Changing a minibinder against response regulator Rcp1

The target was the bacterial response regulator Rcp1: MVSNISRVLLVEDNPAHAKLMMRTLREFGESLDIDHVTDGEAALAYLFRINEFQHKNKLPHLVLLDLRIPKFDGLTVLGRIKQDPVLKQIPVVILTTSDADSDIRGASDRFANSYLVKPIEYVQFVNLMRSVGAYWTKLNQTPSP

The starting design was a three-helix minibinder of 72 residues: SLREYRRAIYFILARVVYAYATQFLEREGRKDPRRRREAIREANELLRELAKKSPNAARVWRRFLRVARRFR

Folding the sequences together gives this model.
Amino acid sequence: MVSNISRVLLVEDNPAHAKLMMRTLREFGESLDIDHVTDGEAALAYLFRINEFQHKNKLPHLVLLDLRIPKFDGLTVLGRIKQDPVLKQIPVVILTTSDADSDIRGASDRFANSYLVKPIEYVQFVNLMRSVGAYWTKLNQTPSP
Amino acid sequence: SLREYRRAIYFILARVVYAYATQFLEREGRKDPRRRREAIREANELLRELAKKSPNAARVWRRFLRVARRFR
């Protein structure tokens, strides 16, 4: 049973994108706790509860993960999450600024829970809507034990 | 419970959809009325489906409808 406060980890190195996302996510209420890290090393430290994060007592309900981040890139972070028996159960929504989604889907189609392309252009907006729809269909078709 | 967990995820997803859809409308939607109408339709359809699964997502959907009126 998760707590009554939704917890999100946002992994994003672009401060303007991060500020916009956090502002919008918070717009709809107080029941959201957003932690923000800017690189893959910090993301893993957060999730594995080491360094400055060793006192965090709860894992996120969802990870919003940019693939283009410094240090360990997003695919490396995703792989480490999905190899861990506890962390692999956390949904990871991938955010990206490119249309390399075919490669990312091929490498992680069994592990990523959703794949969103940041909407810089109209084509990217359409890809966002399709990715959310695909994630939604997958979540409804696999009633986990 | 699993149901409460899924509802929390649906609420977060609705907020992500809202953020991206409103950004698109504000930055690109004025340039092409066909793309503007399509973006409103797609976001509305997805937010409507999420709203069926989460009362909090329904609040996001209703807010989107109000914002979208400014682009008609």
């Amino acid at each position: 049973m998760v707590s009554n406060i939704s917890r999100v980890l946002l992994v994003e190195d672009n401060p303007a994108h991060a500020k916009l996302m956090m502002r919008t996510l918070r717009e709809f209420g107080e029941s959201l706790d957003i932690d923000h890290v800017t690189d893959g090393e910090a993301a893993l430290a957060y999730l594995f509860r080491i360094n400055e994060f060793q006192h965090k007592n709860k894992l996120p309900h969802l990870v919003l993960l940019d693939l283009r981040i410094p240090k360990f890139d997003g695919l490396t972070v995703l792989g480490r999450i999905k190899q861990d028996p506890v962390l692999k159960q956390i949904p990871v929504v991938i955010l990206t600024t490119s249309d390399a989604d075919s490669d990312i889907r091929g490498a992680s189609d069994r592990f990523a829970n959703s794949y969103l392309v940041k909407p810089i252009e109209y084509v990217q907006f359409v890809n966002l809507m399709r990715s959310v729809g695909a994630y939604w269909t997958k979540l409804n078709q696999t009633p986990s034990p | 419970s699993l149901r409460e967990y899924r509802r929390a995820i649906y609420f977060i997803l609705a907020r992500v959809v809202y953020a991206y859809a409103t950004q698109f409308l504000e930055r690109e939607g004025r340039k092409d009325p066909r793309r503007r109408r399509e973006a409103i339709r797609e976001a509305n359809e997805l937010l409507r489906e999420l709203a069926k699964k989460s009362p909090n997502a329904a609040r996001v959907w209703r807010r989107f409808l109000r914002v979208a009126r400014r682009f008609r």

The target site lay between two helical stretches, Leu20 to Phe28 and Tyr122 to Asn140, and included strand residues such as Val8, Leu62 and Leu95 and the adjoining loops. All structures and changes in binding described here were predicted, not measured. Each step was compared with the reference, the best design up to that point. Initially this was the starting design, which could not be placed reliably on the target, so the contacts of its residues were unknown.

Step 1 combined I9T, R15F and V17E in the binder's first helix with R63N in its third. The variant was a poorer predicted binder. It had no dependable pose to explain the loss.

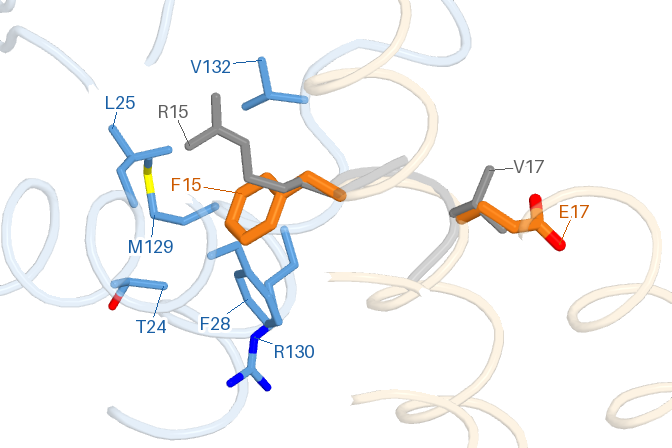
R15F and V17E near target Phe28, Met129 and Val132, with the old binder overlaid on the new pose, old side chains gray, new ones orange and target residues blue. Throughout, dashed lines are the polar contacts of just the one model drawn; some don't hold up in repeat predictions, and the text doesn't count them.

Step 2 made L13V, R15S, Y18N and E28K, all in the first helix. It came out behind in the prediction. Its placement stayed uncertain, and the changes could not be judged separately.

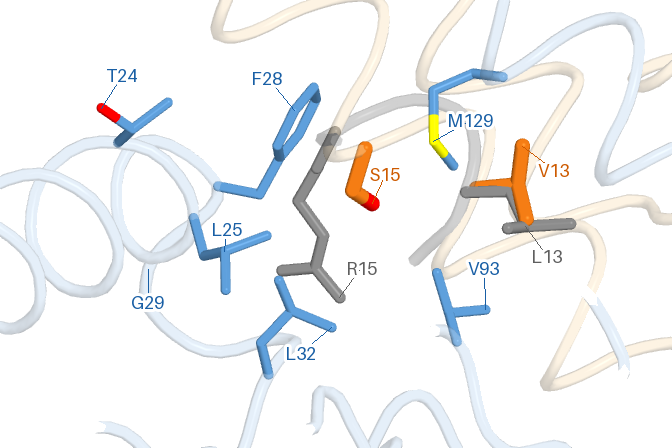
R15S and L13V with target Leu25, Phe28 and Met129.

Step 3 replaced three first-helix tyrosines through Y5N, Y18L and Y20N, and added R59K in the third helix. The set was expected to reduce affinity. Losing aromatic surface may have mattered, but there was no reliable complex to confirm this.

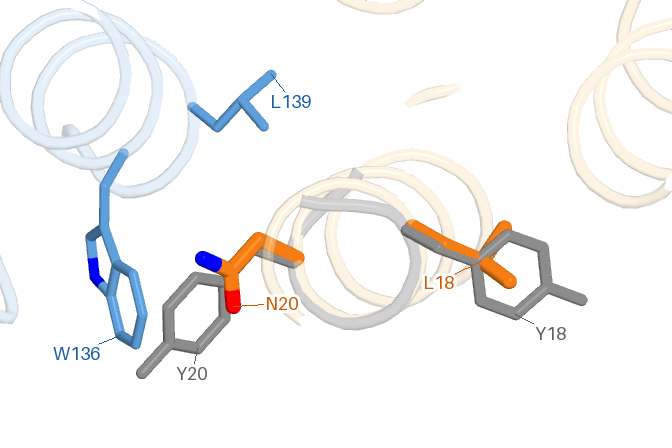
Y20N and Y18L with target Trp136 and Leu139, the old binder overlaid on the new pose.

Step 4 put aliphatic side chains into the first helix with Y20L and Q23M. Predicted binding was essentially unchanged, and the starting design remained the reference. This variant did adopt a defined pose, in which binder Leu20 lay against target Met21, Leu95, Leu116, Pro119 and Leu128, and binder Met23 against target Leu20. A plausible hydrophobic fit was thus not enough to improve the prediction.

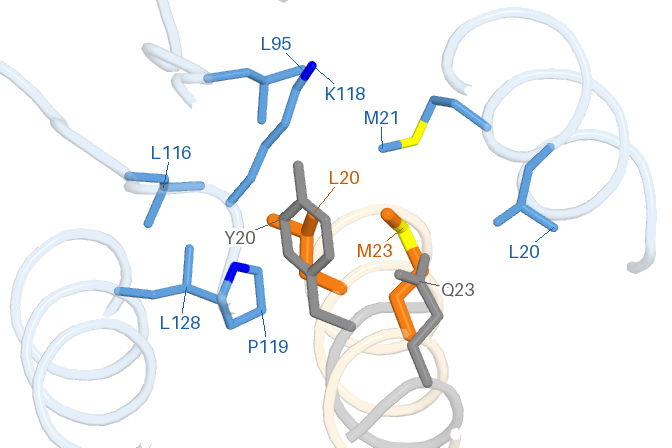
Y20L and Q23M among target Leu20, Met21, Leu95 and Leu128.

Step 5 paired A8V with F24E, again in the first helix. The variant was predicted to bind more weakly. Exchanging a ring for a charge was a possible cause, although the pose was unresolved.

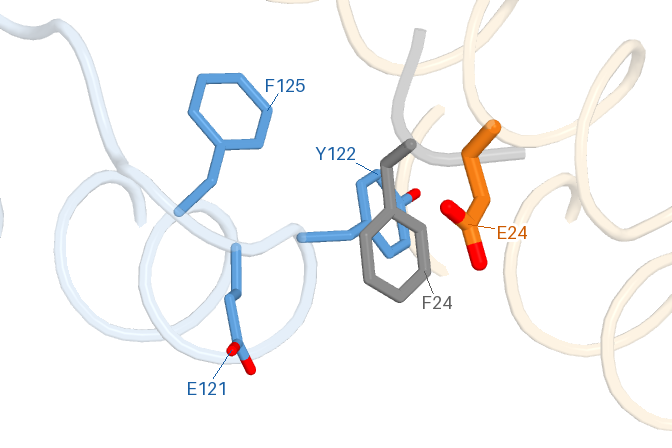
F24E beside target Glu121, Tyr122 and Phe125.

Step 6 reversed a first-helix charge with R15E and neutralized a second-helix charge with E38Q. Together they were expected to hurt, with no trustworthy contacts to show why.

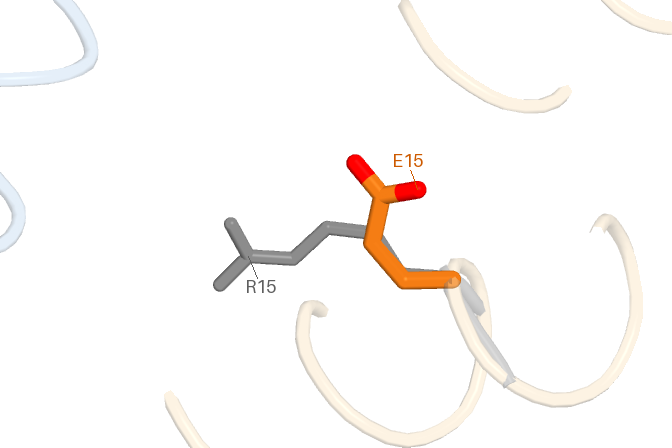
R15E, the old binder overlaid on the new pose, with no target residue near enough to draw.

Step 7 introduced I9N and R15H into the first helix. The design fell behind in the prediction and found no definite position on the target.

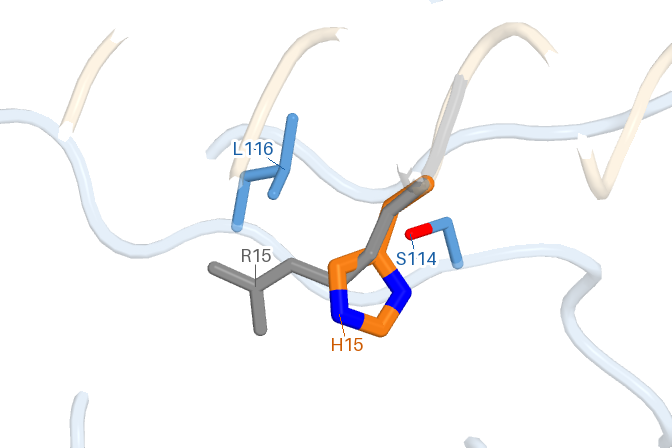
R15H with target Ser114 and Leu116, the old binder overlaid on the new pose.

Step 8 joined R15K, A21R and Q23H in the first helix to E42Q in the second. The result was a poorer predicted binder, again of uncertain placement. With so many accompanying changes, it said little about lysine as a substitute for arginine.

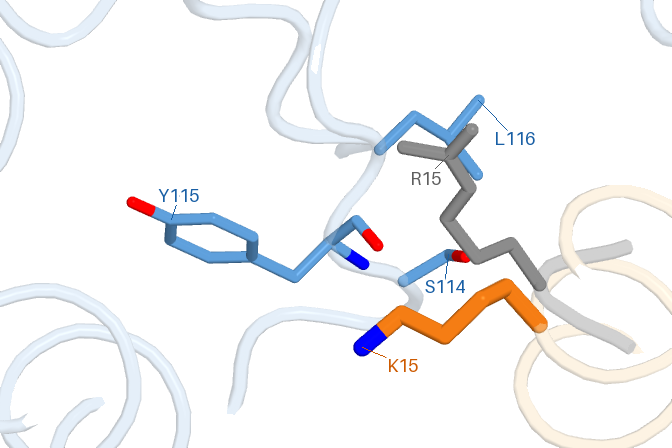
R15K with target Ser114, Tyr115 and Leu116, the old binder overlaid on the new pose.

Step 9 tried R15N and Q23L in the first helix. The pair was expected to reduce affinity, and no clear binding mode emerged.

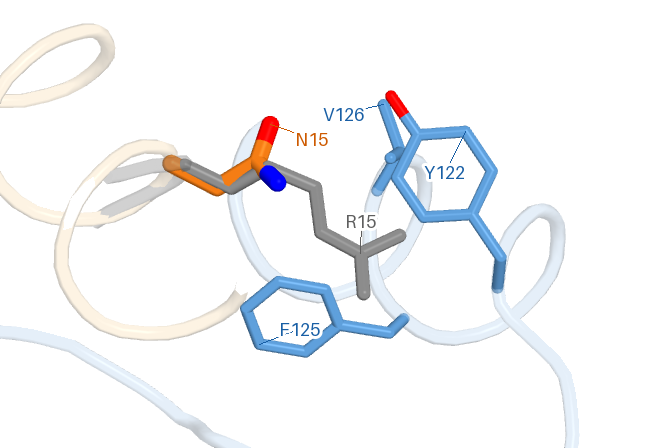
R15N with target Tyr122, Phe125 and Val126, the old binder overlaid on the new pose.

Step 10 coupled R15Q in the first helix with L46F in the second. Weaker binding was predicted, without a credible pose. Binder Arg15 had never been changed alone, so these losses did not establish that it was needed.

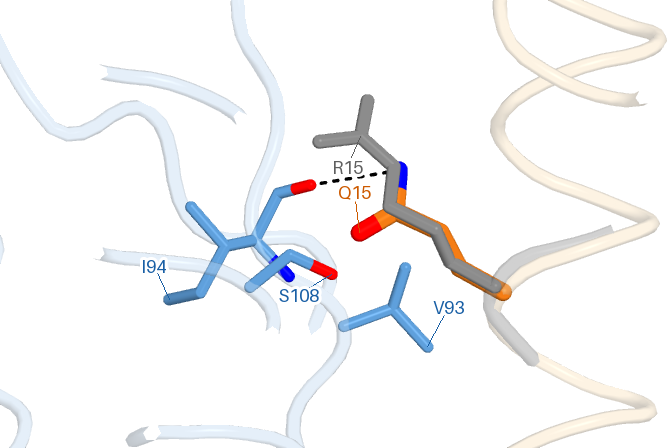
R15Q with target Val93, Ile94 and Ser108, the old binder overlaid on the new pose.

Step 11 made a single first-helix change, Y10N. It was expected to enhance affinity, and the variant became the reference. The binder now had a defined pose, with its Asn10 hydrogen bonded to target Trp136 and Asn140. A short amide can both donate and accept hydrogen bonds, and it probably suited these partners better than the bulky tyrosine had.

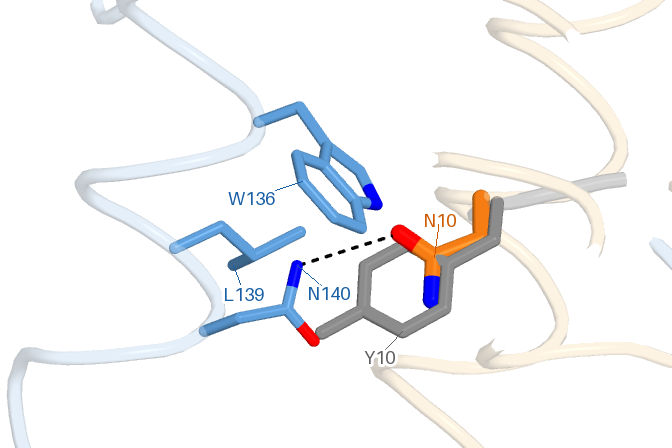
Y10N beside target Trp136, Leu139 and Asn140.

Step 12 added A8L and R15A to the first helix of this reference. Binder Ala8 had touched target Ser6 and His61. Binder Arg15 had rested on target Leu25 and Leu32, with hydrogen bonds to Ser31 and the Leu25 backbone. The variant was predicted to bind far more tightly, and both changes were kept.

Binder Leu8 retained the alanine's neighbors and also reached target Val8 and Leu62, while Ala15 touched only target Leu25. Binder Phe11 gained target Leu25 and Gly29, and binder Ile9 gained Tyr135, although the binder's Ile12 and Tyr18 gave up some packing. Leucine may have filled a hydrophobic space while alanine let the helix settle, outweighing the lost hydrogen bonds. Neither change could be credited alone.

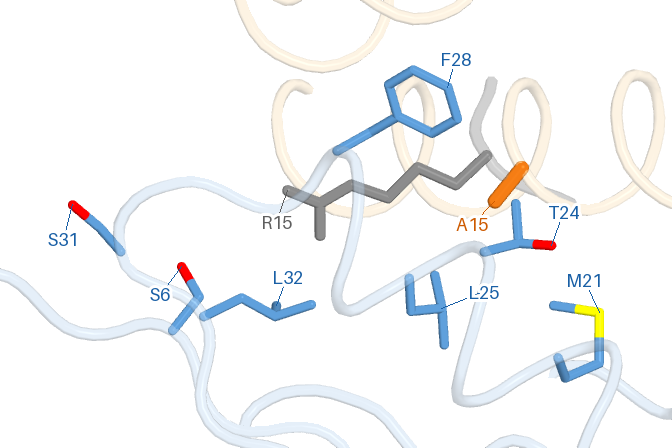
R15A near target Leu25, Ser31 and Leu32.

Step 13 combined L13I and R63L. In the first helix, binder Leu13 had contacted target Val132 and Tyr135; in the third, Arg63 had formed a salt bridge with target Glu27 and leaned on Phe28. The design came out far behind in the prediction. Ile13 lost target Val132, and Leu63 stayed against its partners but could not pair charges. A new salt bridge from binder Glu42 to target Arg130 did not compensate. Isoleucine's branching near the backbone, the missing charge, or both could have been responsible.

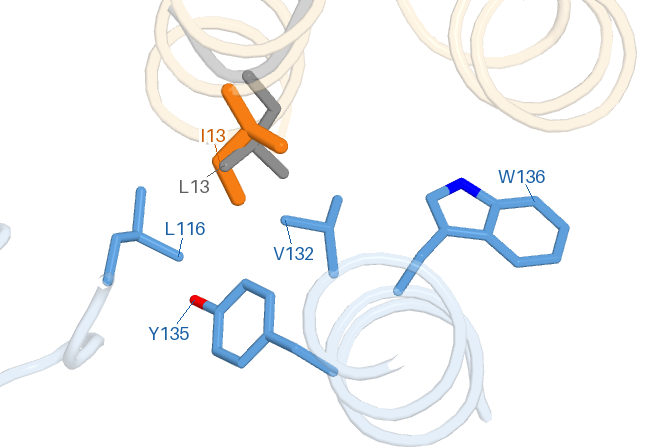
L13I with target Val132, Tyr135 and Trp136.

Step 14 made Y20P in the first helix, where the tyrosine had nestled among target Leu20, Leu95, Lys118, Pro119 and Leu128. The change was expected to hurt greatly. Proline reached only target Tyr115 and Leu128, and binder Val16 and Leu46 lost packing too. Since leucine had been tolerated here in step 4, albeit in another background, the likely fault went beyond losing the ring: proline covers little surface and lacks the backbone hydrogen that a helix uses for bonding.

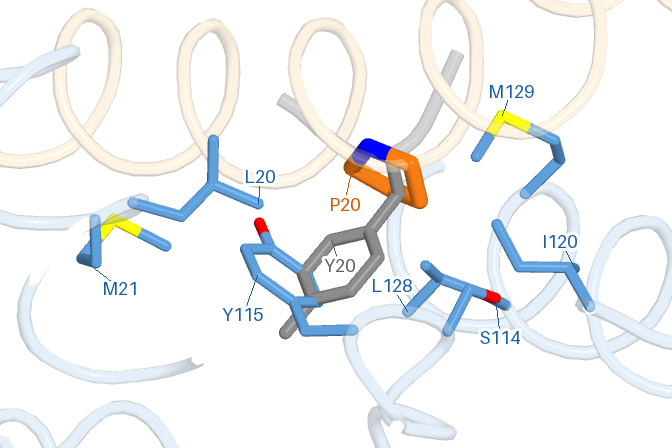
Y20P with target Leu20, Tyr115 and Leu128.

Step 15 changed the next binder residue with A21R. The alanine had sat against target Phe125. The variant was a far poorer predicted binder and could no longer be placed with confidence. A long, charged side chain probably had no room where the helix closely approached this aromatic ring.

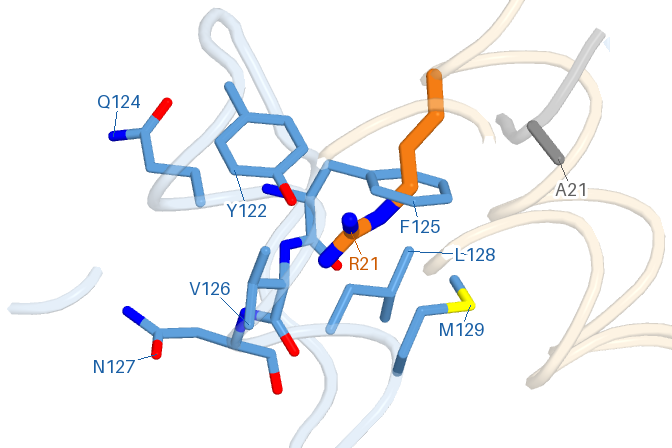
A21R near target Phe125, Leu128 and Met129, the variant overlaid on the earlier design's pose.

Step 16 made R35Q, E42M and L50M in the second helix and N56R in the third. Binder Arg35 had touched target Tyr122, Glu42 had only grazed target Val126 and Met129, and Leu50 had met target Trp136. Binder Asn56 had lain along target Phe28 to Glu30, hydrogen bonded to the Glu30 backbone. The variant came out ahead in the prediction and became the reference.

Binder Met42 packed against target Phe125, Val126 and Met129. Gln35 and Met50 kept their predecessors' partners, while Arg56 retained only target Gly29. Among other shifts, binder Leu13 gained target Trp136, and binder Ile12 and Ala15 lost target Leu25. Replacing a carboxylate with methionine over a hydrophobic patch was a plausible source of the gain, but no variant isolated it.

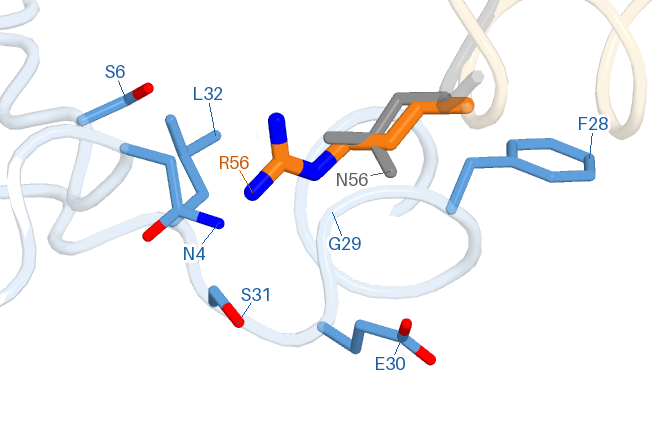
N56R near target Phe28, Gly29 and Glu30.

The best design carried A8L, Y10N, R15A, R35Q, E42M, L50M and N56R, had a confidently modelled interface, and was predicted to bind far more tightly than the start: SLREYRRLINFILAAVVYAYATQFLEREGRKDPRQRREAIRMANELLREMAKKSPRAARVWRRFLRVARRFR

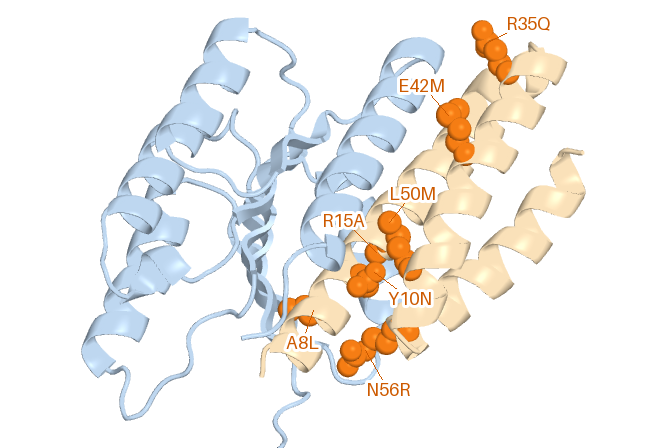
The whole final complex, with the target pale blue, the binder pale orange and side chains that differ from the start as orange spheres.

The predictions favored a largely hydrophobic first helix as the core of the interface. Binder Leu8 and Ile12 covered the target strands around Val8, while Ile9, Leu13, Val16 and Val17 followed the target helix from Leu128 to Leu139. The binder's aromatic Phe11 and Tyr18 met target Phe28, Tyr20 occupied the patch around target Leu95, and Phe24 met target Tyr122 and Phe125. The other helices extended this surface, with nonpolar residues at binder positions 42, 46 and 50 and Arg63 opposite target Glu27.

Single changes gave the clearest guidance, favoring a short hydrogen-bonding amide at binder position 10, a sizable helix-compatible side chain at 20 and a small one at 21. Leucine at 8, alanine at 15 and methionine at 42 were supported only in combinations. The predictions argued against proline at 20, arginine at 21, and replacing Leu13 with isoleucine while giving up the Arg63 salt bridge.